Mutating a minibinder against a polyketide cyclase

The target is a polyketide cyclase from Amycolatopsis: MRHETIVDIQAGTDAVWPVLRDVADWPDWCETVERVSLLGDGPFGVGARARVKQPKMAELTWEVTELAPDSSFTWRTKGPGYVIEGGHFLTPLADGGTRARLTLDVTGPLAPLLWLLTGSRTRRYVDREGACLKRRCERTP

The binder starts as: VVEQLQELFQRLAAKNPGAAMIVVLAALAIHDAFFGADGEPFPLDGEEDEEEKKKEEEEEKEEEEIKELLERELRELLQ

Here is the predicted structure of the unmutated complex.
Amino acid sequence: MRHETIVDIQAGTDAVWPVLRDVADWPDWCETVERVSLLGDGPFGVGARARVKQPKMAELTWEVTELAPDSSFTWRTKGPGYVIEGGHFLTPLADGGTRARLTLDVTGPLAPLLWLLTGSRTRRYVDREGACLKRRCERTP
Amino acid sequence: VVEQLQELFQRLAAKNPGAAMIVVLAALAIHDAFFGADGEPFPLDGEEDEEEKKKEEEEEKEEEEIKELLERELRELLQ
Repeated sequence: MRHETIVDIQAGTDAVWPVLRDVADWPDWCETVERVSLLGDGPFGVGARARVKQPKMAELTWEVTELAPDSSFTWRTKGPGYVIEGGHFLTPLADGGTRARLTLDVTGPLAPLLWLLTGSRTRRYVDREGACLKRRCERTP
Repeated sequence: VVEQLQELFQRLAAKNPGAAMIVVLAALAIHDAFFGADGEPFPLDGEEDEEEKKKEEEEEKEEEEIKELLERELRELLQ
């Protein structure tokens, strides 16, 4: 089960990546994120975990599974019979801008049921996260 | 989605009530794990525009309707 949103941002990837990577600051600019708390004392990289609270959702624990500096990171959260992955990918554009692709992937034996029950909200939140990222990066050139 | 779920559960219960029970219990477990025990909306910082507010209200209503459907289906299966 997959959803993605793509936004083209009028800012270089070197300006967008720190905004995206600094997940503890997401509540300052992203309306769909109420709180992010980093767990542990290590750098933000593969194996880093964060508790993320979004409006009208339970607080979920996400673990970074892939990170390519200045380019992308992916994290995942698990529930009863499902795994949700959130992908964040930046691609430089020829005009000096950045294409951000935000993905939502749900897998596991109960993934179709999760998708049916909760997918409208989660898809809307992903779309909104993309819009918020664009707005935030274009305000702070 | 509520109508689609209702049709799904009715068809499944007619063919295999045991499987229907498992699916309803799994759906309730997912609903509780994803939306939490209180299921209440948190206040958002800042203002939302009218369109976003309407979408939030529609989602809350659907989430309540789904929970009510699941609880009703469970009661019927336990008879």

All structures and outcomes here are computed predictions, and none has been checked by experiment.

What happens if binder Glu63, in helix 3, is mutated to Gln in a starting design that has no reliable pose on the target? The prediction is essentially unchanged. Removing this charge still yields no convincing complex, so the starting design remains the template, the design on which the next variant is built.

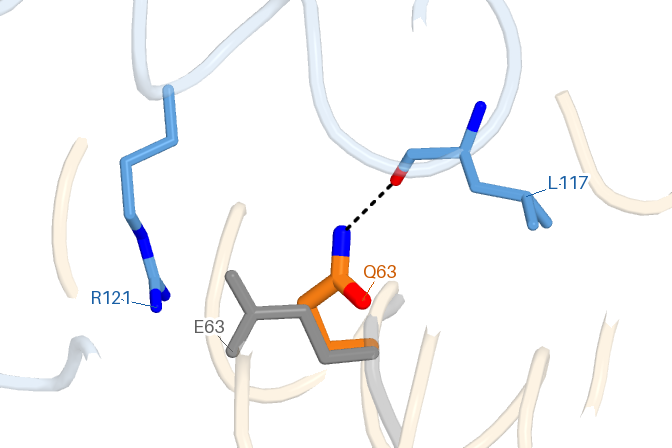
Glu63 to Gln beside target Leu117 and Arg121, with the old side chain gray, the new one orange and target residues blue. Dashes in these pictures mark polar contacts in a single prediction; the description keeps to bonds found in a majority of the models.

What about Gly36 to Asp, in a binder loop that has no dependable contacts yet? This is predicted to stabilize the complex, and the variant becomes the template. Asp36 forms a salt bridge with target Lys53, rests against Met57 and makes a backbone-to-backbone hydrogen bond with Lys56. A complementary charge and a less flexible backbone may together settle the loop.

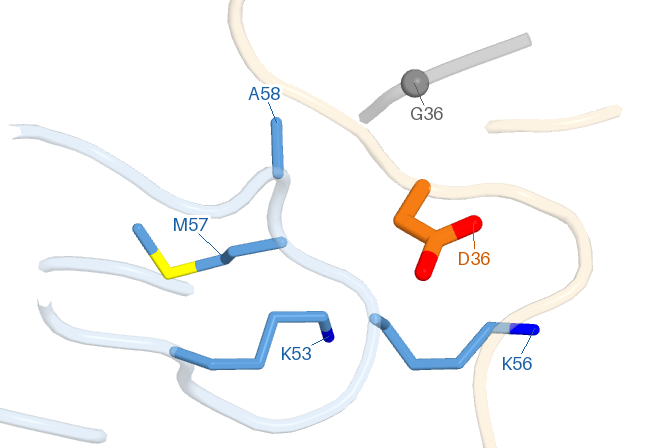
Gly36 to Asp, with target Lys53, Lys56, Met57 and Ala58.

In helix 3, binder Glu56 pairs with target Arg121 and Arg124, while binder Glu59 pairs with target Arg124 and hydrogen-bonds to Ser120. How do Glu56 to Tyr and Glu59 to Leu fare together? They are expected to help, and both are kept. The tyrosine lies against target Tyr125, and the leucine against Ser120 and Arg121. This packing seems to outweigh the lost salt bridges, including those of binder Asp49 and Glu52, though the variant cannot apportion the credit.

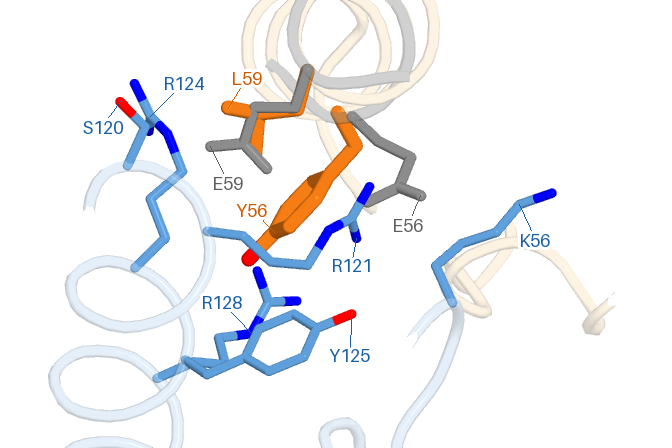
Glu56 to Tyr and Glu59 to Leu, with target Ser120, Arg121, Arg124 and Tyr125.

With binder Leu59 resting on target Ser120 and Arg121, what does Leu59 to Tyr do? It is predicted to destabilize the complex, so leucine stays. The ring keeps both contacts and reaches target Arg124, which also regains its salt bridge with binder Glu52. The contacts do not explain the loss.

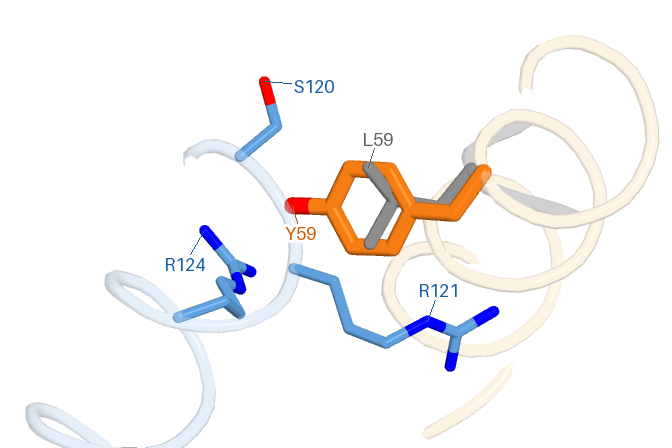
Leu59 to Tyr, with target Ser120, Arg121 and Arg124.

Binder Phe34, in helix 2, touches target Met57, Ile84, Thr118 and Thr122, and the backbone of binder Gly39 hydrogen-bonds to target Lys56. What follows from Phe34 to Arg with Gly39 to His? The pair is expected to hurt badly and is dropped. The binder can no longer be placed reliably. A charge may be unwelcome among those uncharged neighbors, or the loop may need glycine's flexibility.

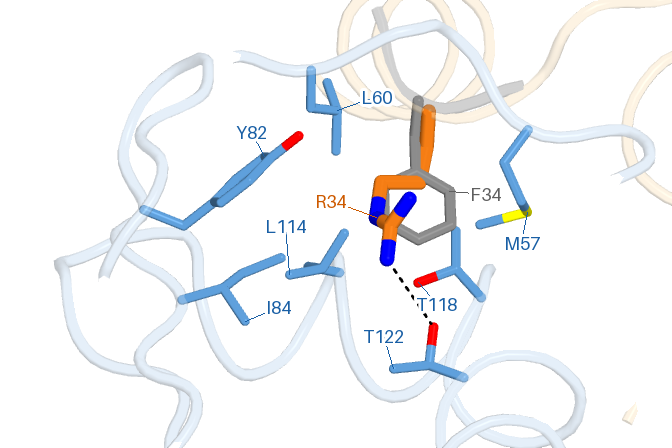
Phe34 to Arg, with target Met57, Ile84, Thr118 and Thr122.

How does the same site take Phe34 to Gln alone? The mutation is predicted to stabilize the complex and joins the template. Gln34 retains a backbone hydrogen bond with target Ala58, adds a hydrogen bond to Tyr82 and fits against Leu114 and Thr118. Next door, binder Phe35 gains contact with target Met57 and Leu117. A neutral amide probably suits the tyrosine's hydroxyl while letting the neighboring ring settle.

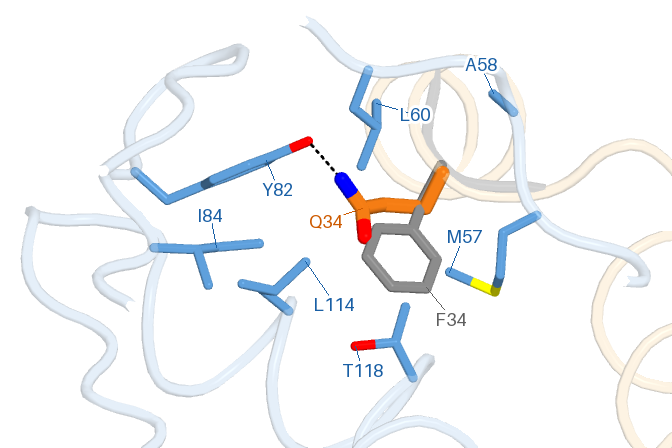
Phe34 to Gln, with target Ala58, Tyr82, Leu114 and Thr118.

Binder Ile30, in helix 2, nestles among target Tyr82, Leu110, Leu113, Leu114 and Leu117, whereas binder Ile66, in helix 3, only grazes that last leucine. What comes of Ile30 to Tyr with Ile66 to Tyr? They are predicted to destabilize the complex severely, and neither is kept. No reliable pose remains. Crowding of the hydrophobic patch by Tyr30 is plausible, but the second mutation could contribute.

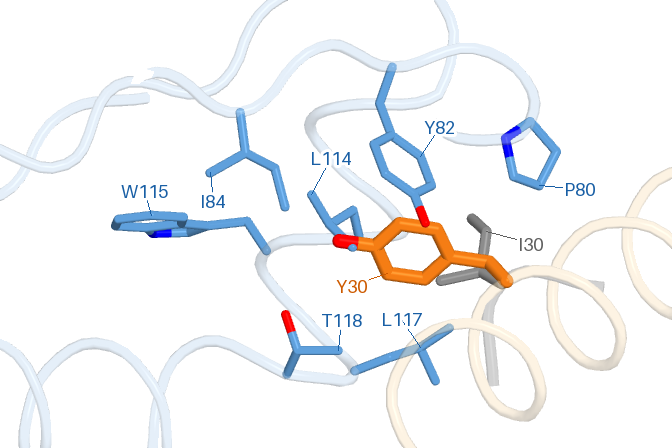
Ile30 to Tyr, laid onto the template's pose, with target Tyr82, Leu114 and Leu117.

Binder Phe35 contacts target Met57, Leu117 and Thr118, and binder Glu63 forms a salt bridge with target Arg121. What if Phe35 to Ser is combined with Glu63 to Pro? This is expected to hurt greatly, and the template stands. The model finds no dependable complex. Serine gives up a large nonpolar surface and proline tends to break helices, so either could be responsible.

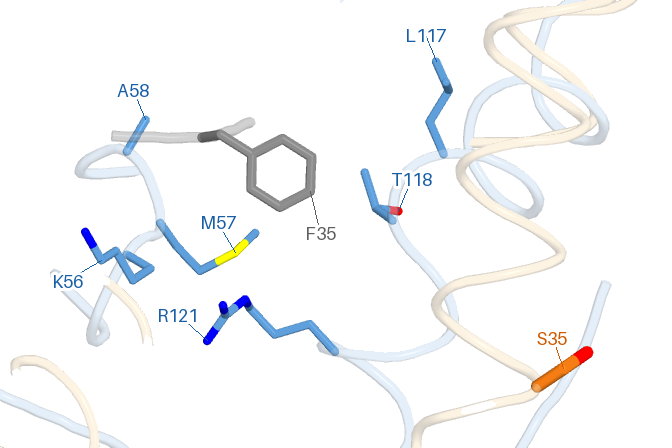
Phe35 to Ser, laid onto the template's pose, with target Met57, Leu117 and Thr118.

Target Lys56 hydrogen-bonds to the loop backbone at binder Ala37 and touches binder Glu60 in helix 3. How do Ala37 to Leu and Glu60 to Thr turn out? Together they are expected to help, and both enter the template. Those contacts persist, Thr60 adds a hydrogen bond to target Arg121, and binder Tyr56 reaches target Arg124, although binder Glu40 loses a backbone hydrogen bond. The gain may lie along helix 3, but neither mutation is tested alone.

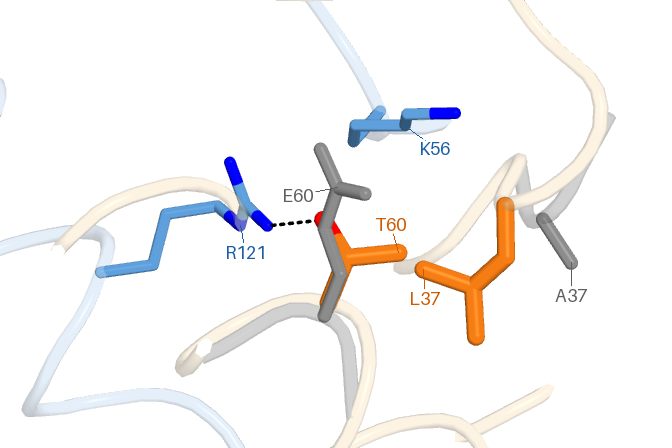
Ala37 to Leu and Glu60 to Thr, with target Lys56 and Arg121.

Binder Asp36 pairs with target Lys53, while binder Glu48, farther along the loop, has no steady partner. What is the effect of Asp36 to Val with Glu48 to Thr? The combination is predicted to destabilize the complex sharply and is discarded. Val36 keeps the backbone bond to target Lys56 but cannot form the salt bridge. Binder Phe35 also leaves target Met57, and binder Phe42 leaves target Glu31 and Thr32, suggesting that the charge pair helps position the whole loop.

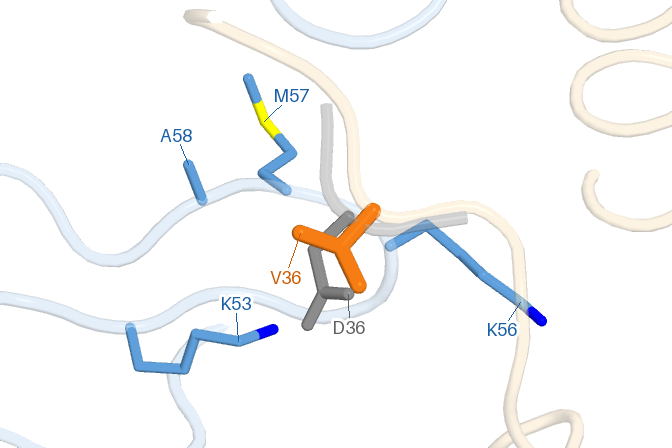
Asp36 to Val, with target Lys53, Lys56, Met57 and Ala58.

In the current template, binder Asp38 brushes target Lys56 from the loop, and binder Glu52 forms salt bridges with target Arg124 and Arg128 from helix 3. What about Asp38 to Glu with Glu52 to Lys? These are expected to hurt a great deal and are left behind. Lys52 finds no steady contact, and binder Lys55, Tyr56 and Thr60 each lose some packing. Repulsion from the arginines may shift the helix, outweighing a few new loop contacts.

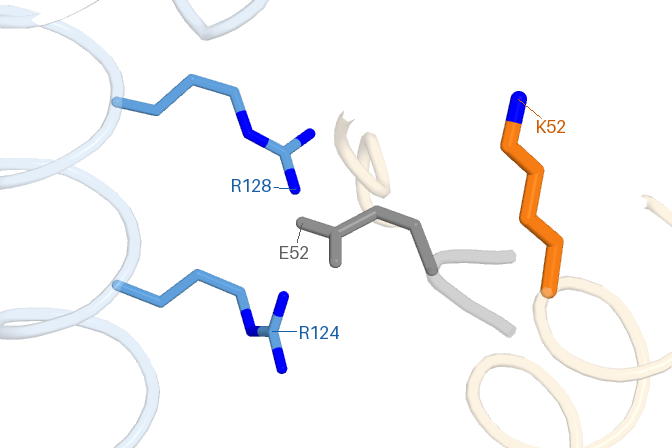
Glu52 to Lys, with target Arg124 and Arg128.

What does Phe35 to Gln do, where the binder's ring meets target Met57, Leu117 and Thr118? It is predicted to destabilize the complex, so Phe35 stays. Of those partners, glutamine keeps only Thr118, and binder Ala27 and Asp36 lose packing too. The methionine and leucine apparently favor a large hydrophobic neighbor.

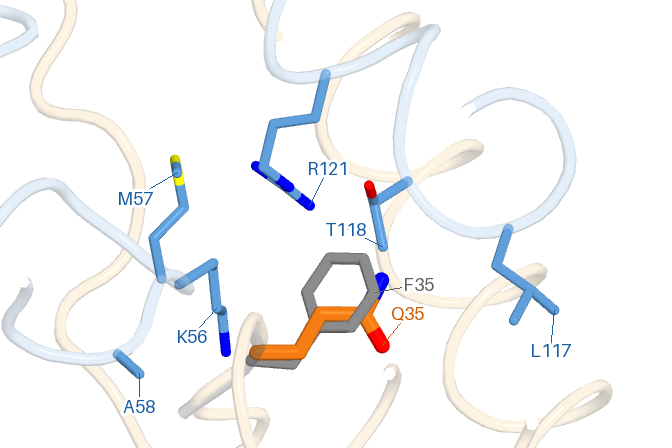
Phe35 to Gln, with target Met57, Leu117 and Thr118.

Binder Leu5, in helix 1, leans on target Leu116, and binder Glu48 still lacks a partner. How do Leu5 to Val and Glu48 to Leu compare with the template? They come out about level and are not adopted. Valine preserves the contact, and the new leucine touches target Glu31, probably a poor partner for a nonpolar side chain.

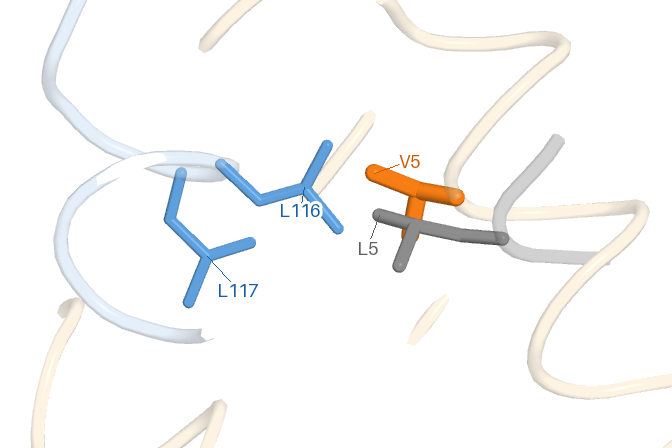
Leu5 to Val, with target Leu116 and Leu117.

Binder Tyr56 lies against target Arg124 and Tyr125. What happens on reverting Tyr56 to Glu? The reversal is expected to hurt, and tyrosine is retained. Glutamate restores salt bridges with target Arg121 and Arg124, but the ring's packing disappears and binder Thr60 loses touch with target Lys56. Here, aromatic packing seems worth more than charge pairing.

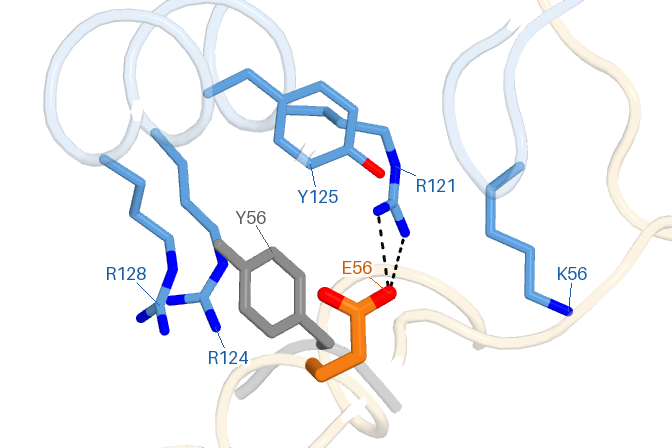
Tyr56 to Glu, with target Arg121, Arg124 and Tyr125.

And Leu59 to Gln, where the binder meets target Ser120 and Arg121? This is predicted to destabilize the complex and is set aside. Gln59 hydrogen-bonds to the serine and still touches the arginine, but binder Glu52 and Lys55 lose contacts with target Arg124. Since tyrosine also fares worse, the position seems to prefer a medium-sized nonpolar side chain.

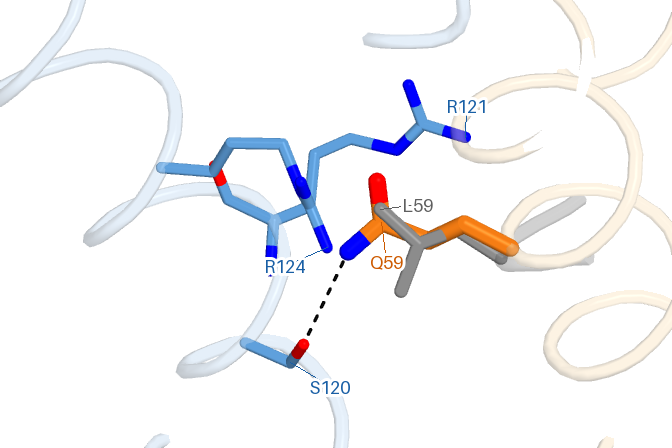
Leu59 to Gln, with target Ser120, Arg121 and Arg124.

What does Ile30 to Ala do to the binder's fit against target Tyr82 and the four nearby leucines? It is expected to hurt severely, so Ile30 remains. Alanine only skims target Pro80, Tyr82, Leu114 and Leu117. Its methyl group is probably too small to cover the patch, and this single mutation ties the loss to position 30.

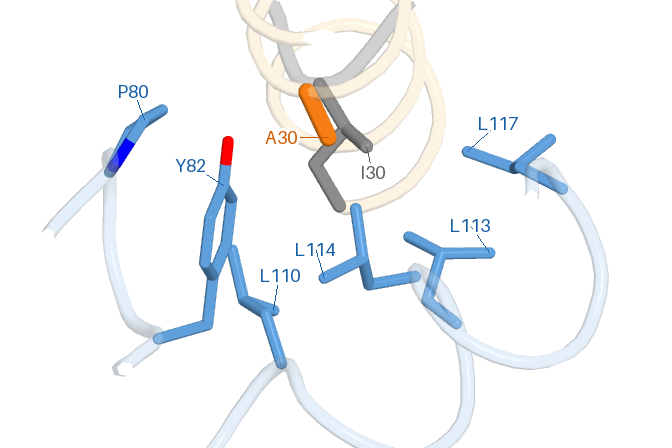
Ile30 to Ala, with target Tyr82, Leu110, Leu113, Leu114 and Leu117.

Binder Ala29, in helix 2, touches target Pro80, and binder Ile66 scarcely reaches target Leu117. What results from Ala29 to Arg with Ile66 to Val? The predicted stability hardly moves, and the template is unchanged. Both contacts remain as they were, which suggests that these positions lie at the tolerant rim of the interface.

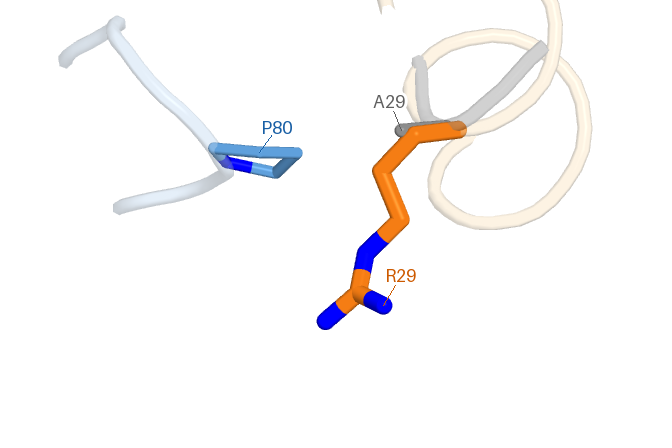
Ala29 to Arg, with target Pro80.

Binder Ala33, one helical turn along, also rests on target Pro80. How does Ala33 to Trp fare? It is expected to make little difference and is not carried forward. Tryptophan covers target Gly79 and Pro80 and hydrogen-bonds to the backbone of Lys78. Why these additions bring no benefit is unclear from the contacts.

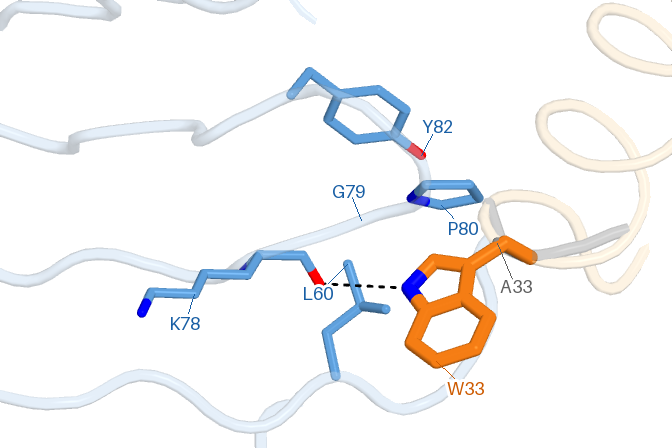
Ala33 to Trp, with target Lys78, Gly79 and Pro80.

With binder Asp38 grazing target Lys56 and binder Glu52 bridging target Arg124 and Arg128, what do Asp38 to Glu and Glu52 to Gln do? They are predicted to destabilize the complex greatly and are rejected. Glu38 still only grazes the lysine, while Gln52 loses both salt bridges and just reaches target Arg128. The missing negative charge is the likeliest cause, although both variants at position 52 also carry Asp38 to Glu.

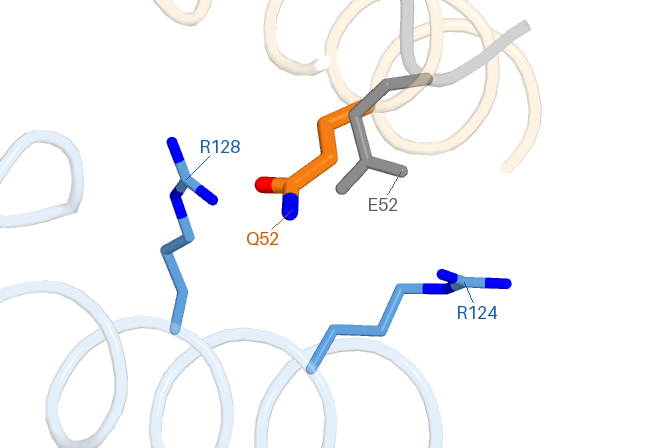
Glu52 to Gln, with target Arg124 and Arg128.

The best design combines Phe34 to Gln, Gly36 to Asp, Ala37 to Leu, Glu56 to Tyr, Glu59 to Leu and Glu60 to Thr. Its predicted interface is confident and far better than the start's, and its sequence is: VVEQLQELFQRLAAKNPGAAMIVVLAALAIHDAQFDLDGEPFPLDGEEDEEEKKKYEELTKEEEEIKELLERELRELLQ

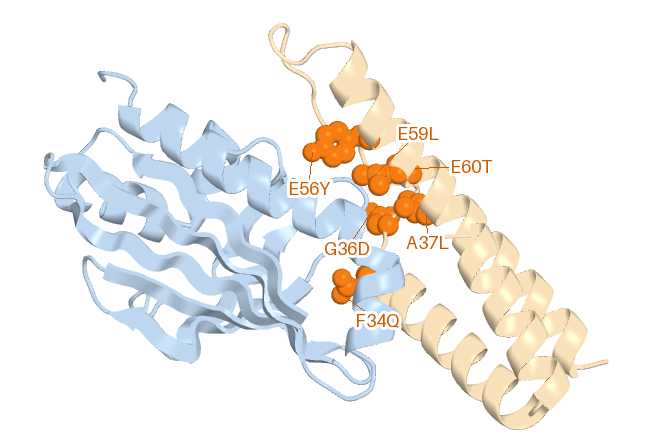
The final complex, with the target pale blue, the binder pale orange and side chains that differ from the start as orange spheres.

For this target, the predictions favor a binder with hydrophobic Ile30 on the leucine-rich patch, a neutral amide at position 34 beside target Tyr82, and a large nonpolar ring at 35. They favor Asp36 opposite target Lys53, with the surrounding loop backbone hydrogen-bonded to target Lys56. Along binder helix 3, the preferred pattern is an acid at 52 facing target Arg124 and Arg128, an aromatic ring at 56 and a medium-sized nonpolar residue at 59, with Thr60 and Glu63 meeting target Arg121.

The predictions argue against shrinking binder Ile30, making position 35 or 59 polar, or trading Tyr56 for salt bridges. Paired mutations also warn, less directly, against a bulky ring at 30, a positive charge at 34, proline in helix 3 and removal of the acids at 36 and 52.